Comparing nanobody mutants against a Leptospira STAS domain protein

The target is a STAS domain protein from Leptospira: MEYIRKYSYFEIRKKTKAVEIEPLVAEVNDQVLNELNSVLAMAFYETNRHVKLEISKFDTLPFTVIEKLIKYALDLREKNRVLILSKPKPPIRKYIKTFSLEELILIL

The starting nanobody, numbered sequentially along its chain, is the first reference: QLQLVESGGGLVQAGGSLRLSCTASGSPGIMGWFRQGPGKEREFVAVIFWSDGLTYYVDSVKGRFTISRDNAKNTLYLQMNSLKSEDTAVYYCAADGENGDLIRYWGKGTRVTVSS

Folding the sequences together gives this model.
Amino acid sequence: MEYIRKYSYFEIRKKTKAVEIEPLVAEVNDQVLNELNSVLAMAFYETNRHVKLEISKFDTLPFTVIEKLIKYALDLREKNRVLILSKPKPPIRKYIKTFSLEELILIL
Amino acid sequence: QLQLVESGGGLVQAGGSLRLSCTASGSPGIMGWFRQGPGKEREFVAVIFWSDGLTYYVDSVKGRFTISRDNAKNTLYLQMNSLKSEDTAVYYCAADGENGDLIRYWGKGTRVTVSS
């Protein structure tokens, strides 16, 4: 396991080919979202890796987060990198289908 | 259009092994296996990123299943060891599209039945 920096709301594992991001909390408030933006920026600018975000703890995601993830996935794609969302709960899986996110984001 | 052809399914006793194969007509960047058990929704099993070899597995198969590839044959494999009755399913090969579309192509599936 490899740490890049310590975060309050996320555990980060920097693997050979991917940065793996695990939320430590289930609540998606402004502090959590600000830190998520920082983590995503670190993964994008400080590595050349794919980015995996585990979302098993979240019951919902705000539309603004979905929009950010879409833009982030497009930015990664320009560099031959993939955004991976893993373990979505059923409500979020419904959003994934509604927005056709599986065309741009790898859903595991 | 990318074509995916699975083979290797069959009937096997619990504790046994099977190897599934999937031959692709093109050169996908990401390939994987999904399965659909009786009365269940299709679920992710394993994925491999062709260019860099990154793999992920669903938790229930970690340590038992191994995804691998043969670049020369454009062939994806799933080695399934220590099979359990809950592994009974139709297994689908899946692949991305050439223009950066993720997991868009599916094979017709190969049936795996694990008897106790």

All structures and outcomes here are computed predictions, plausible but untested by experiment.

The first mutant, I30F, enlarges the binder's Ile30, which only grazes the target's Val82. It underperforms in silico and is dropped. Phe30 reaches target Leu106, but among other shifts, binder Asp52 and Leu102 lose their hydrogen bonds to target His50 and Glu103. The ring may nudge neighboring loops out of position.

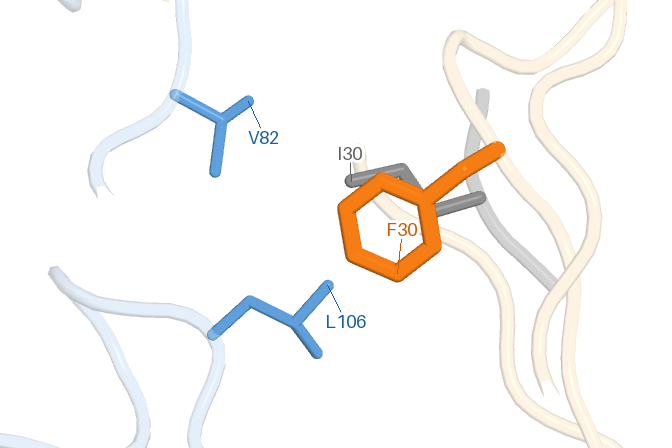
I30F beside Val82 and Leu106, with the old side chain gray, the new one orange and target residues blue. These views use one predicted model apiece and draw its polar contacts as dashes; the text follows the consensus of the predictions, so the two can differ.

D101V replaces the binder's Asp101, which lightly brushes target Glu103. This mutant outperforms the reference in silico and takes its place. Val101 rests against Glu103, probably helping by exchanging a repelling negative charge for a compact nonpolar surface.

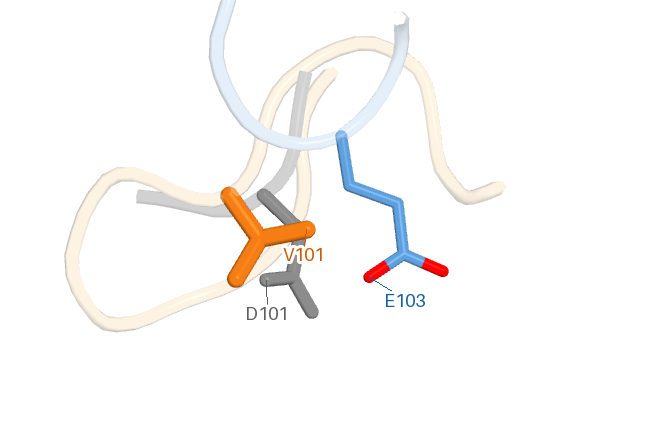
D101V next to the target's Glu103.

L54Y puts an aromatic ring where binder Leu54 lies against target Lys17 and His50. In silico it underperforms by a wide margin. No reliable bound arrangement emerges, so crowding by the larger side chain is only a guess.

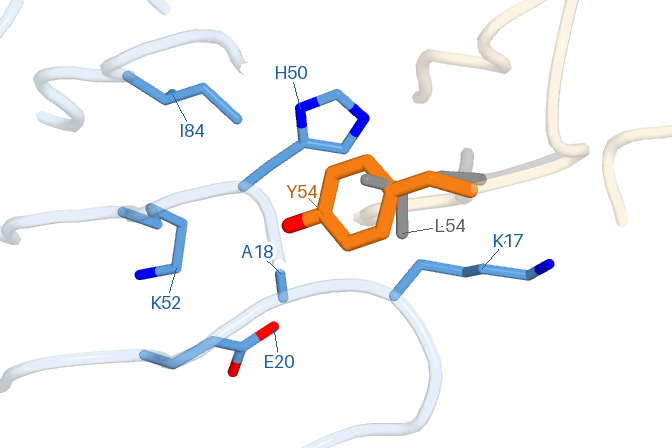
L54Y among target residues including Lys17, Ala18 and His50.

F49L shrinks the binder's Phe49, which spans target His50, Val82, Ile84 and Leu106. The mutant greatly underperforms in silico. Leu49 retains only His50 and Val82, suggesting that covering this largely hydrophobic patch takes the reach of a ring.

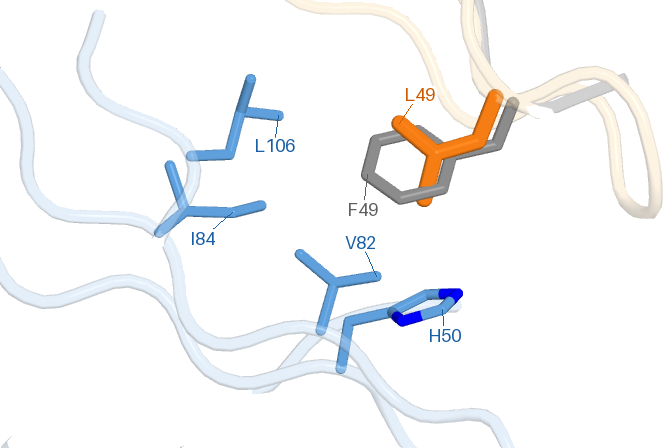
F49L with the target's His50, Val82, Ile84 and Leu106.

L102W alters binder Leu102, which touches target Leu104, Ile105 and Leu106 and shares a backbone-to-backbone hydrogen bond with Glu103. It underperforms in silico. Trp102 keeps Leu104 and Ile105 but loses Leu106 and the hydrogen bond, perhaps because the bulky indole cannot settle as closely.

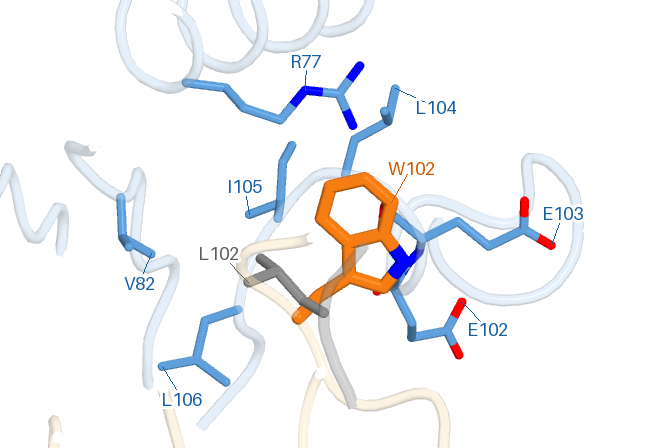
L102W beside the target stretch from Glu102 to Leu106.

Next comes Y56H. The binder's Tyr56 hydrogen-bonds to target Glu20 and also lies against Lys52, Ile84 and Leu108. The mutant underperforms heavily in silico, and its placement on the target is uncertain. Histidine may be too short to serve both the acid and the hydrophobic surface.

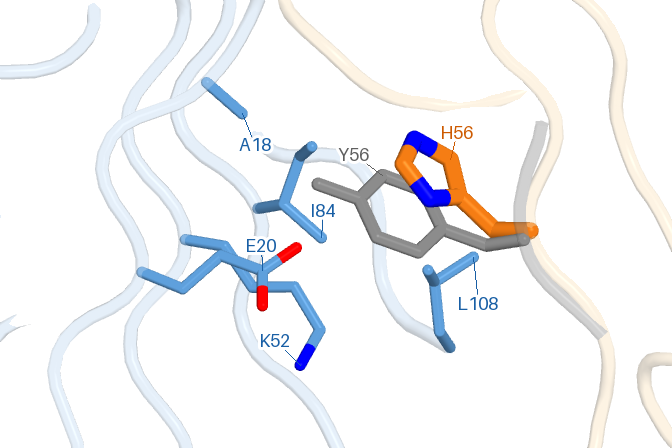
Y56H overlaid on the reference pose, near target Glu20, Lys52, Ile84 and Leu108.

I103L moves the branch point of binder Ile103, a neighbor of target Leu106. It outperforms in silico and joins D101V in the reference. Leu103 still touches Leu106, while binder Val47 gains contact with that same residue and binder Leu102 packs against target Glu103. The altered shape may let the surrounding side chains seat better.

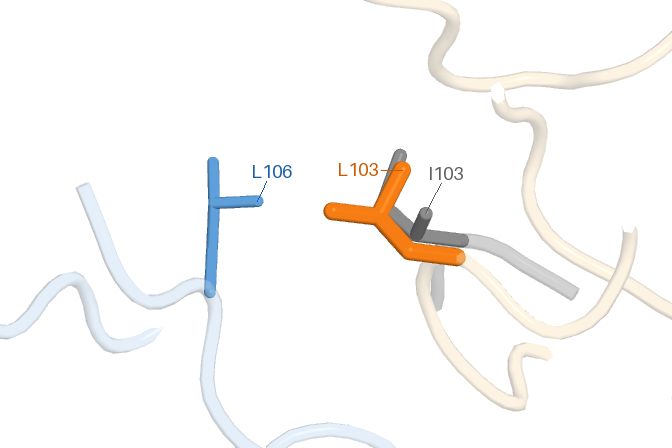
I103L next to the target's Leu106.

I30F+G100H+L102F enlarges several binder residues. Ile30 skims target Val82, Gly100 skims target Arg77 and Glu103, and Leu102 lies along the target from Glu103 to Leu106. The combination strongly underperforms in silico. It yields no dependable pose, and although the added bulk is a plausible cause, no single replacement can be blamed.

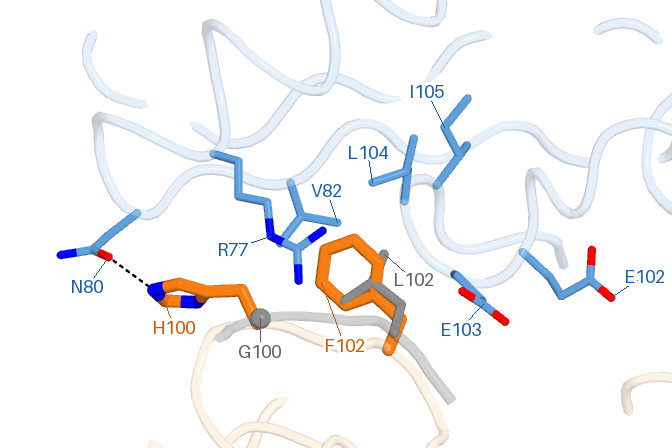
L102F and G100H near target residues including Arg77, Glu103 and Leu104.

L54D brings a negative charge to binder Leu54, which contacts target Lys17 and His50. In silico, the mutant underperforms severely. Asp54 keeps only Lys17, without forming a salt bridge, and binder Leu102 stops packing against target Glu103. Nonpolar contact seems to matter more here than an opposite charge near the lysine.

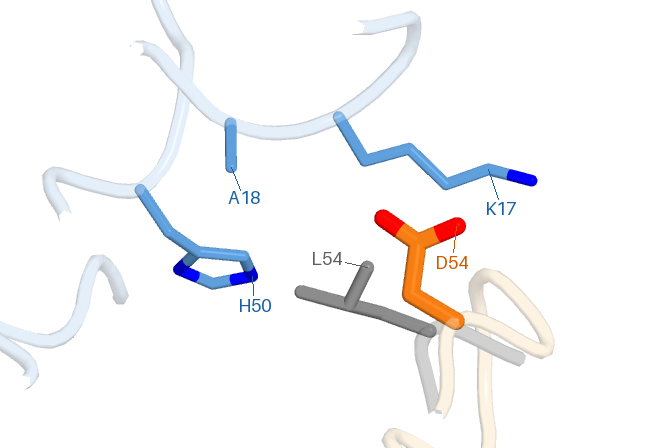
L54D with the target's Lys17, Ala18 and His50.

F49L+Y56Q+L102Y changes binder Phe49 on the target's Val82 patch, binder Tyr56 by target Glu20, and binder Leu102 along the target's Glu103 to Leu106 stretch. It underperforms by a large margin in silico. Leu49 touches only target His50, Gln56 hydrogen-bonds to target Lys52 instead of Glu20, and Tyr102 meets only target Glu102 and Glu103. New contacts from binder Ile30 and Val101 apparently cannot make up for the lost hydrophobic coverage, and F49L is already costly alone.

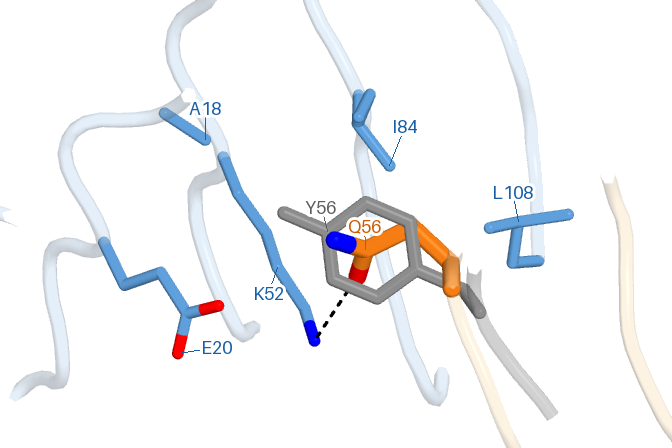
Y56Q among target residues including Glu20, Lys52 and Ile84.

Y56R places a positive charge where binder Tyr56 bonds to target Glu20 and leans on Lys52, Ile84 and Leu108. The mutant greatly underperforms in silico and cannot be placed with confidence. Arginine could in principle pair with Glu20, but it may be repelled by Lys52 and pack less well than the ring.

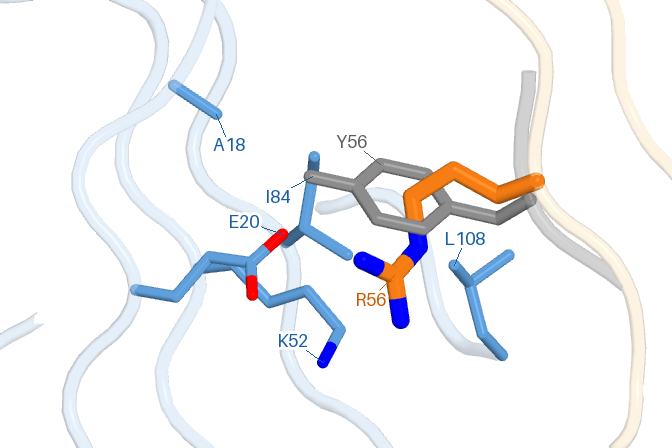
Y56R overlaid on the reference pose, near target Glu20, Lys52 and Leu108.

L54M swaps binder Leu54, against target Lys17 and His50, for an unbranched nonpolar residue. It underperforms in silico, though less than tyrosine or aspartate. Met54 keeps both contacts and adds target Ala18, while binder Val47 loses target Leu106. These contacts do not clearly explain the result, but methionine's flexibility may carry a cost.

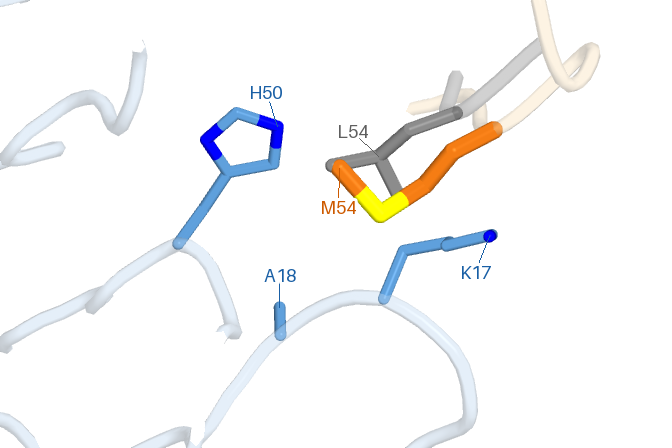
L54M beside the target's Lys17, Ala18 and His50.

V47L+Y56L+G100S alters the binder's Val47, on target Leu106 and Leu108, its Tyr56, bonded to target Glu20, and its Gly100, just within reach of target Arg77 and Glu103. In silico this mutant underperforms sharply, with no trustworthy pose. Losing tyrosine is a likely contributor, given the other results at position 56, but the effects cannot be separated.

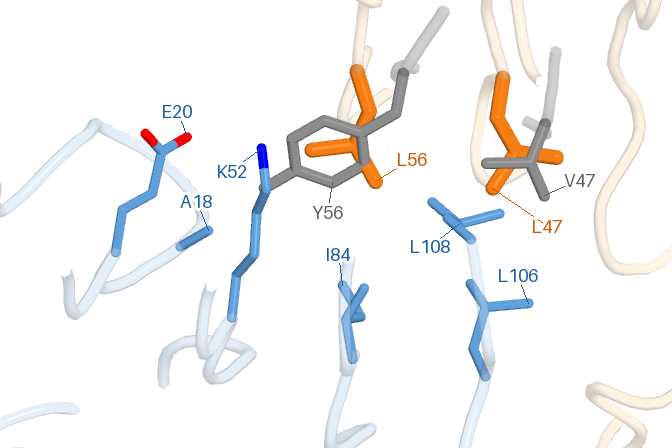
Y56L and V47L near target residues including Glu20, Leu106 and Leu108.

In P28T+D96S+L102K, binder Pro28 and Asp96 have no lasting target contact, while Leu102 follows the target from Glu103 to Leu106. The mutant outperforms in silico, and all three replacements enter the reference. Lys102 gives up the backbone hydrogen bond and hydrophobic contacts to touch target Glu102 and form a salt bridge with Glu103. Thr28 and Ser96 still make no steady contact.

Elsewhere, binder Ile30 and Tyr56 gain packing against target Leu106 and Glu20, and binder Asn99 makes a backbone hydrogen bond to target Arg77. Binder Val47 and Val101 let go of target Leu106 and Glu103. Lysine plausibly suits the acidic patch, but the other replacements may reshape the loops, so the credit belongs to the set.

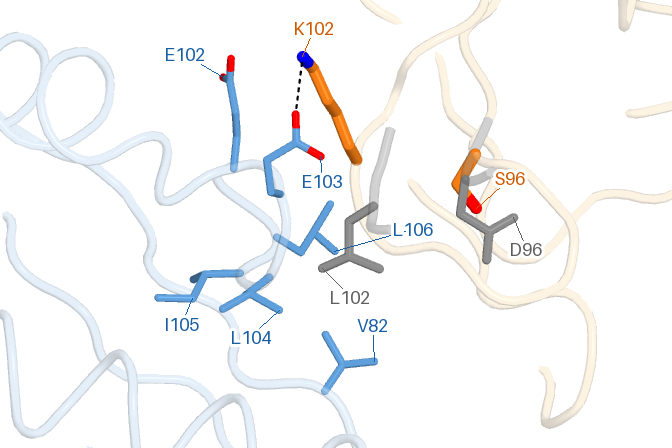
L102K and D96S with target residues including Glu102, Glu103 and Leu106.

L54V shortens binder Leu54, now touching target Lys17, Ala18 and His50. It underperforms the new reference heavily in silico. Val54 misses Ala18, and binder Tyr56 loses its bond to target Glu20 and its contact with Leu108. Binder Glu41 gains a salt bridge with target Arg93, but binder Lys62 approaches the like-charged target Lys15. The shorter side chain may let the whole nanobody tilt.

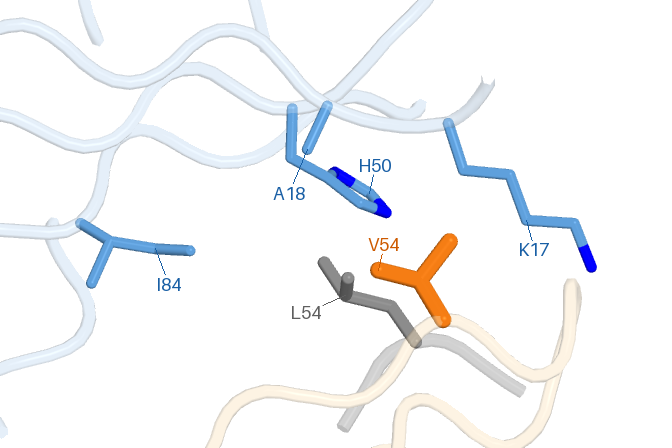
L54V with the target's Lys17, Ala18, His50 and Ile84.

V47Y enlarges binder Val47, which sits against target Leu108. The mutant strongly underperforms in silico. Tyr47 adds target Leu106 and a hydrogen bond to the backbone of target Ile107, yet binder Tyr56 and Leu103 lose packing against target Glu20 and Leu106. The ring probably gains its contacts at its neighbors' expense.

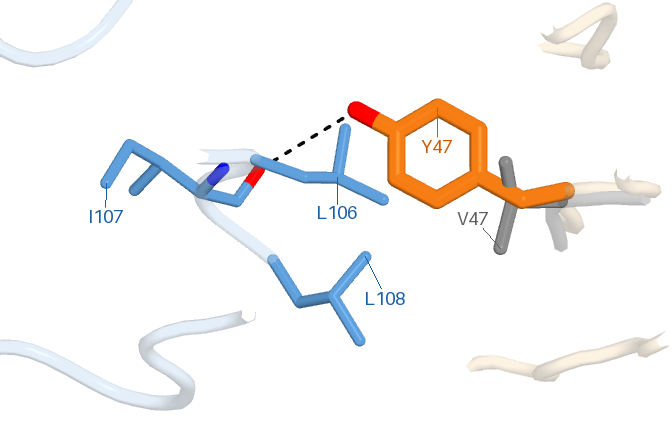
V47Y beside the target's Leu106, Ile107 and Leu108.

D52Q lengthens and neutralizes binder Asp52, which touches target Lys17, makes a backbone hydrogen bond to it, and also bonds to target His50. In silico it performs about level with the reference and is not adopted. Gln52 touches both residues and keeps the His50 bond, but loses the backbone one. A negative charge seems unnecessary here.

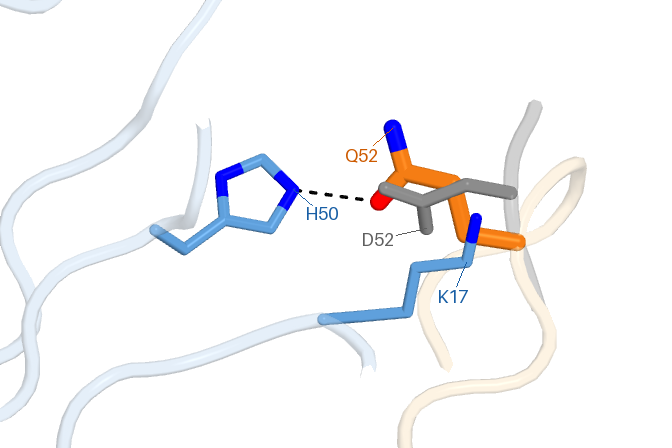
D52Q with the target's Lys17 and His50.

The best design overall is P28T+D96S+D101V+L102K+I103L, which far outperforms the start in silico and has a confidently predicted interface: QLQLVESGGGLVQAGGSLRLSCTASGSTGIMGWFRQGPGKEREFVAVIFWSDGLTYYVDSVKGRFTISRDNAKNTLYLQMNSLKSEDTAVYYCAASGENGVKLRYWGKGTRVTVSS

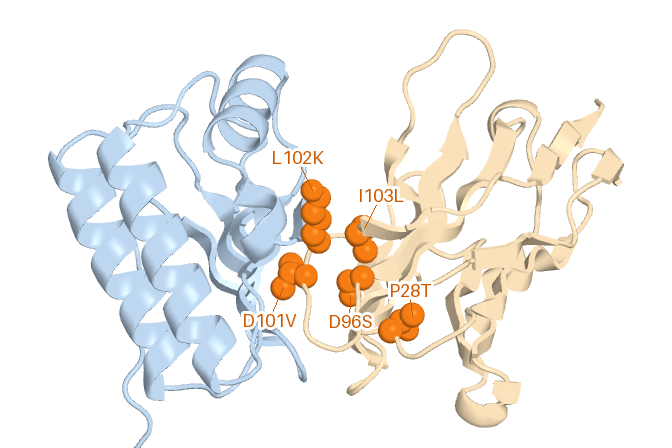
The final complex, with the target pale blue, the binder pale orange and side chains that differ from the start as orange spheres.

Against this target, the predictions favor a binder built around Phe49, Leu54 and Tyr56. Position 49 calls for a ring covering target His50, Val82, Ile84 and Leu106. Position 54 prefers leucine's size and shape against target Lys17, Ala18 and His50, and position 56 prefers tyrosine, which combines packing with a hydrogen bond to target Glu20. Nearby, a small hydrophobic residue suits binder position 47, and either aspartate or glutamine at 52 can bond to target His50.

In the binder's long loop, the predictions favor nonpolar Val101 and Leu103 around target Leu106. They also favor Lys102 by the target's Glu102 and Glu103, at least when it comes with Thr28 and Ser96. They disfavor replacing Phe49, Leu54 or Tyr56, and putting aromatic rings at binder positions 30, 47 or 102, even where a ring makes new contacts.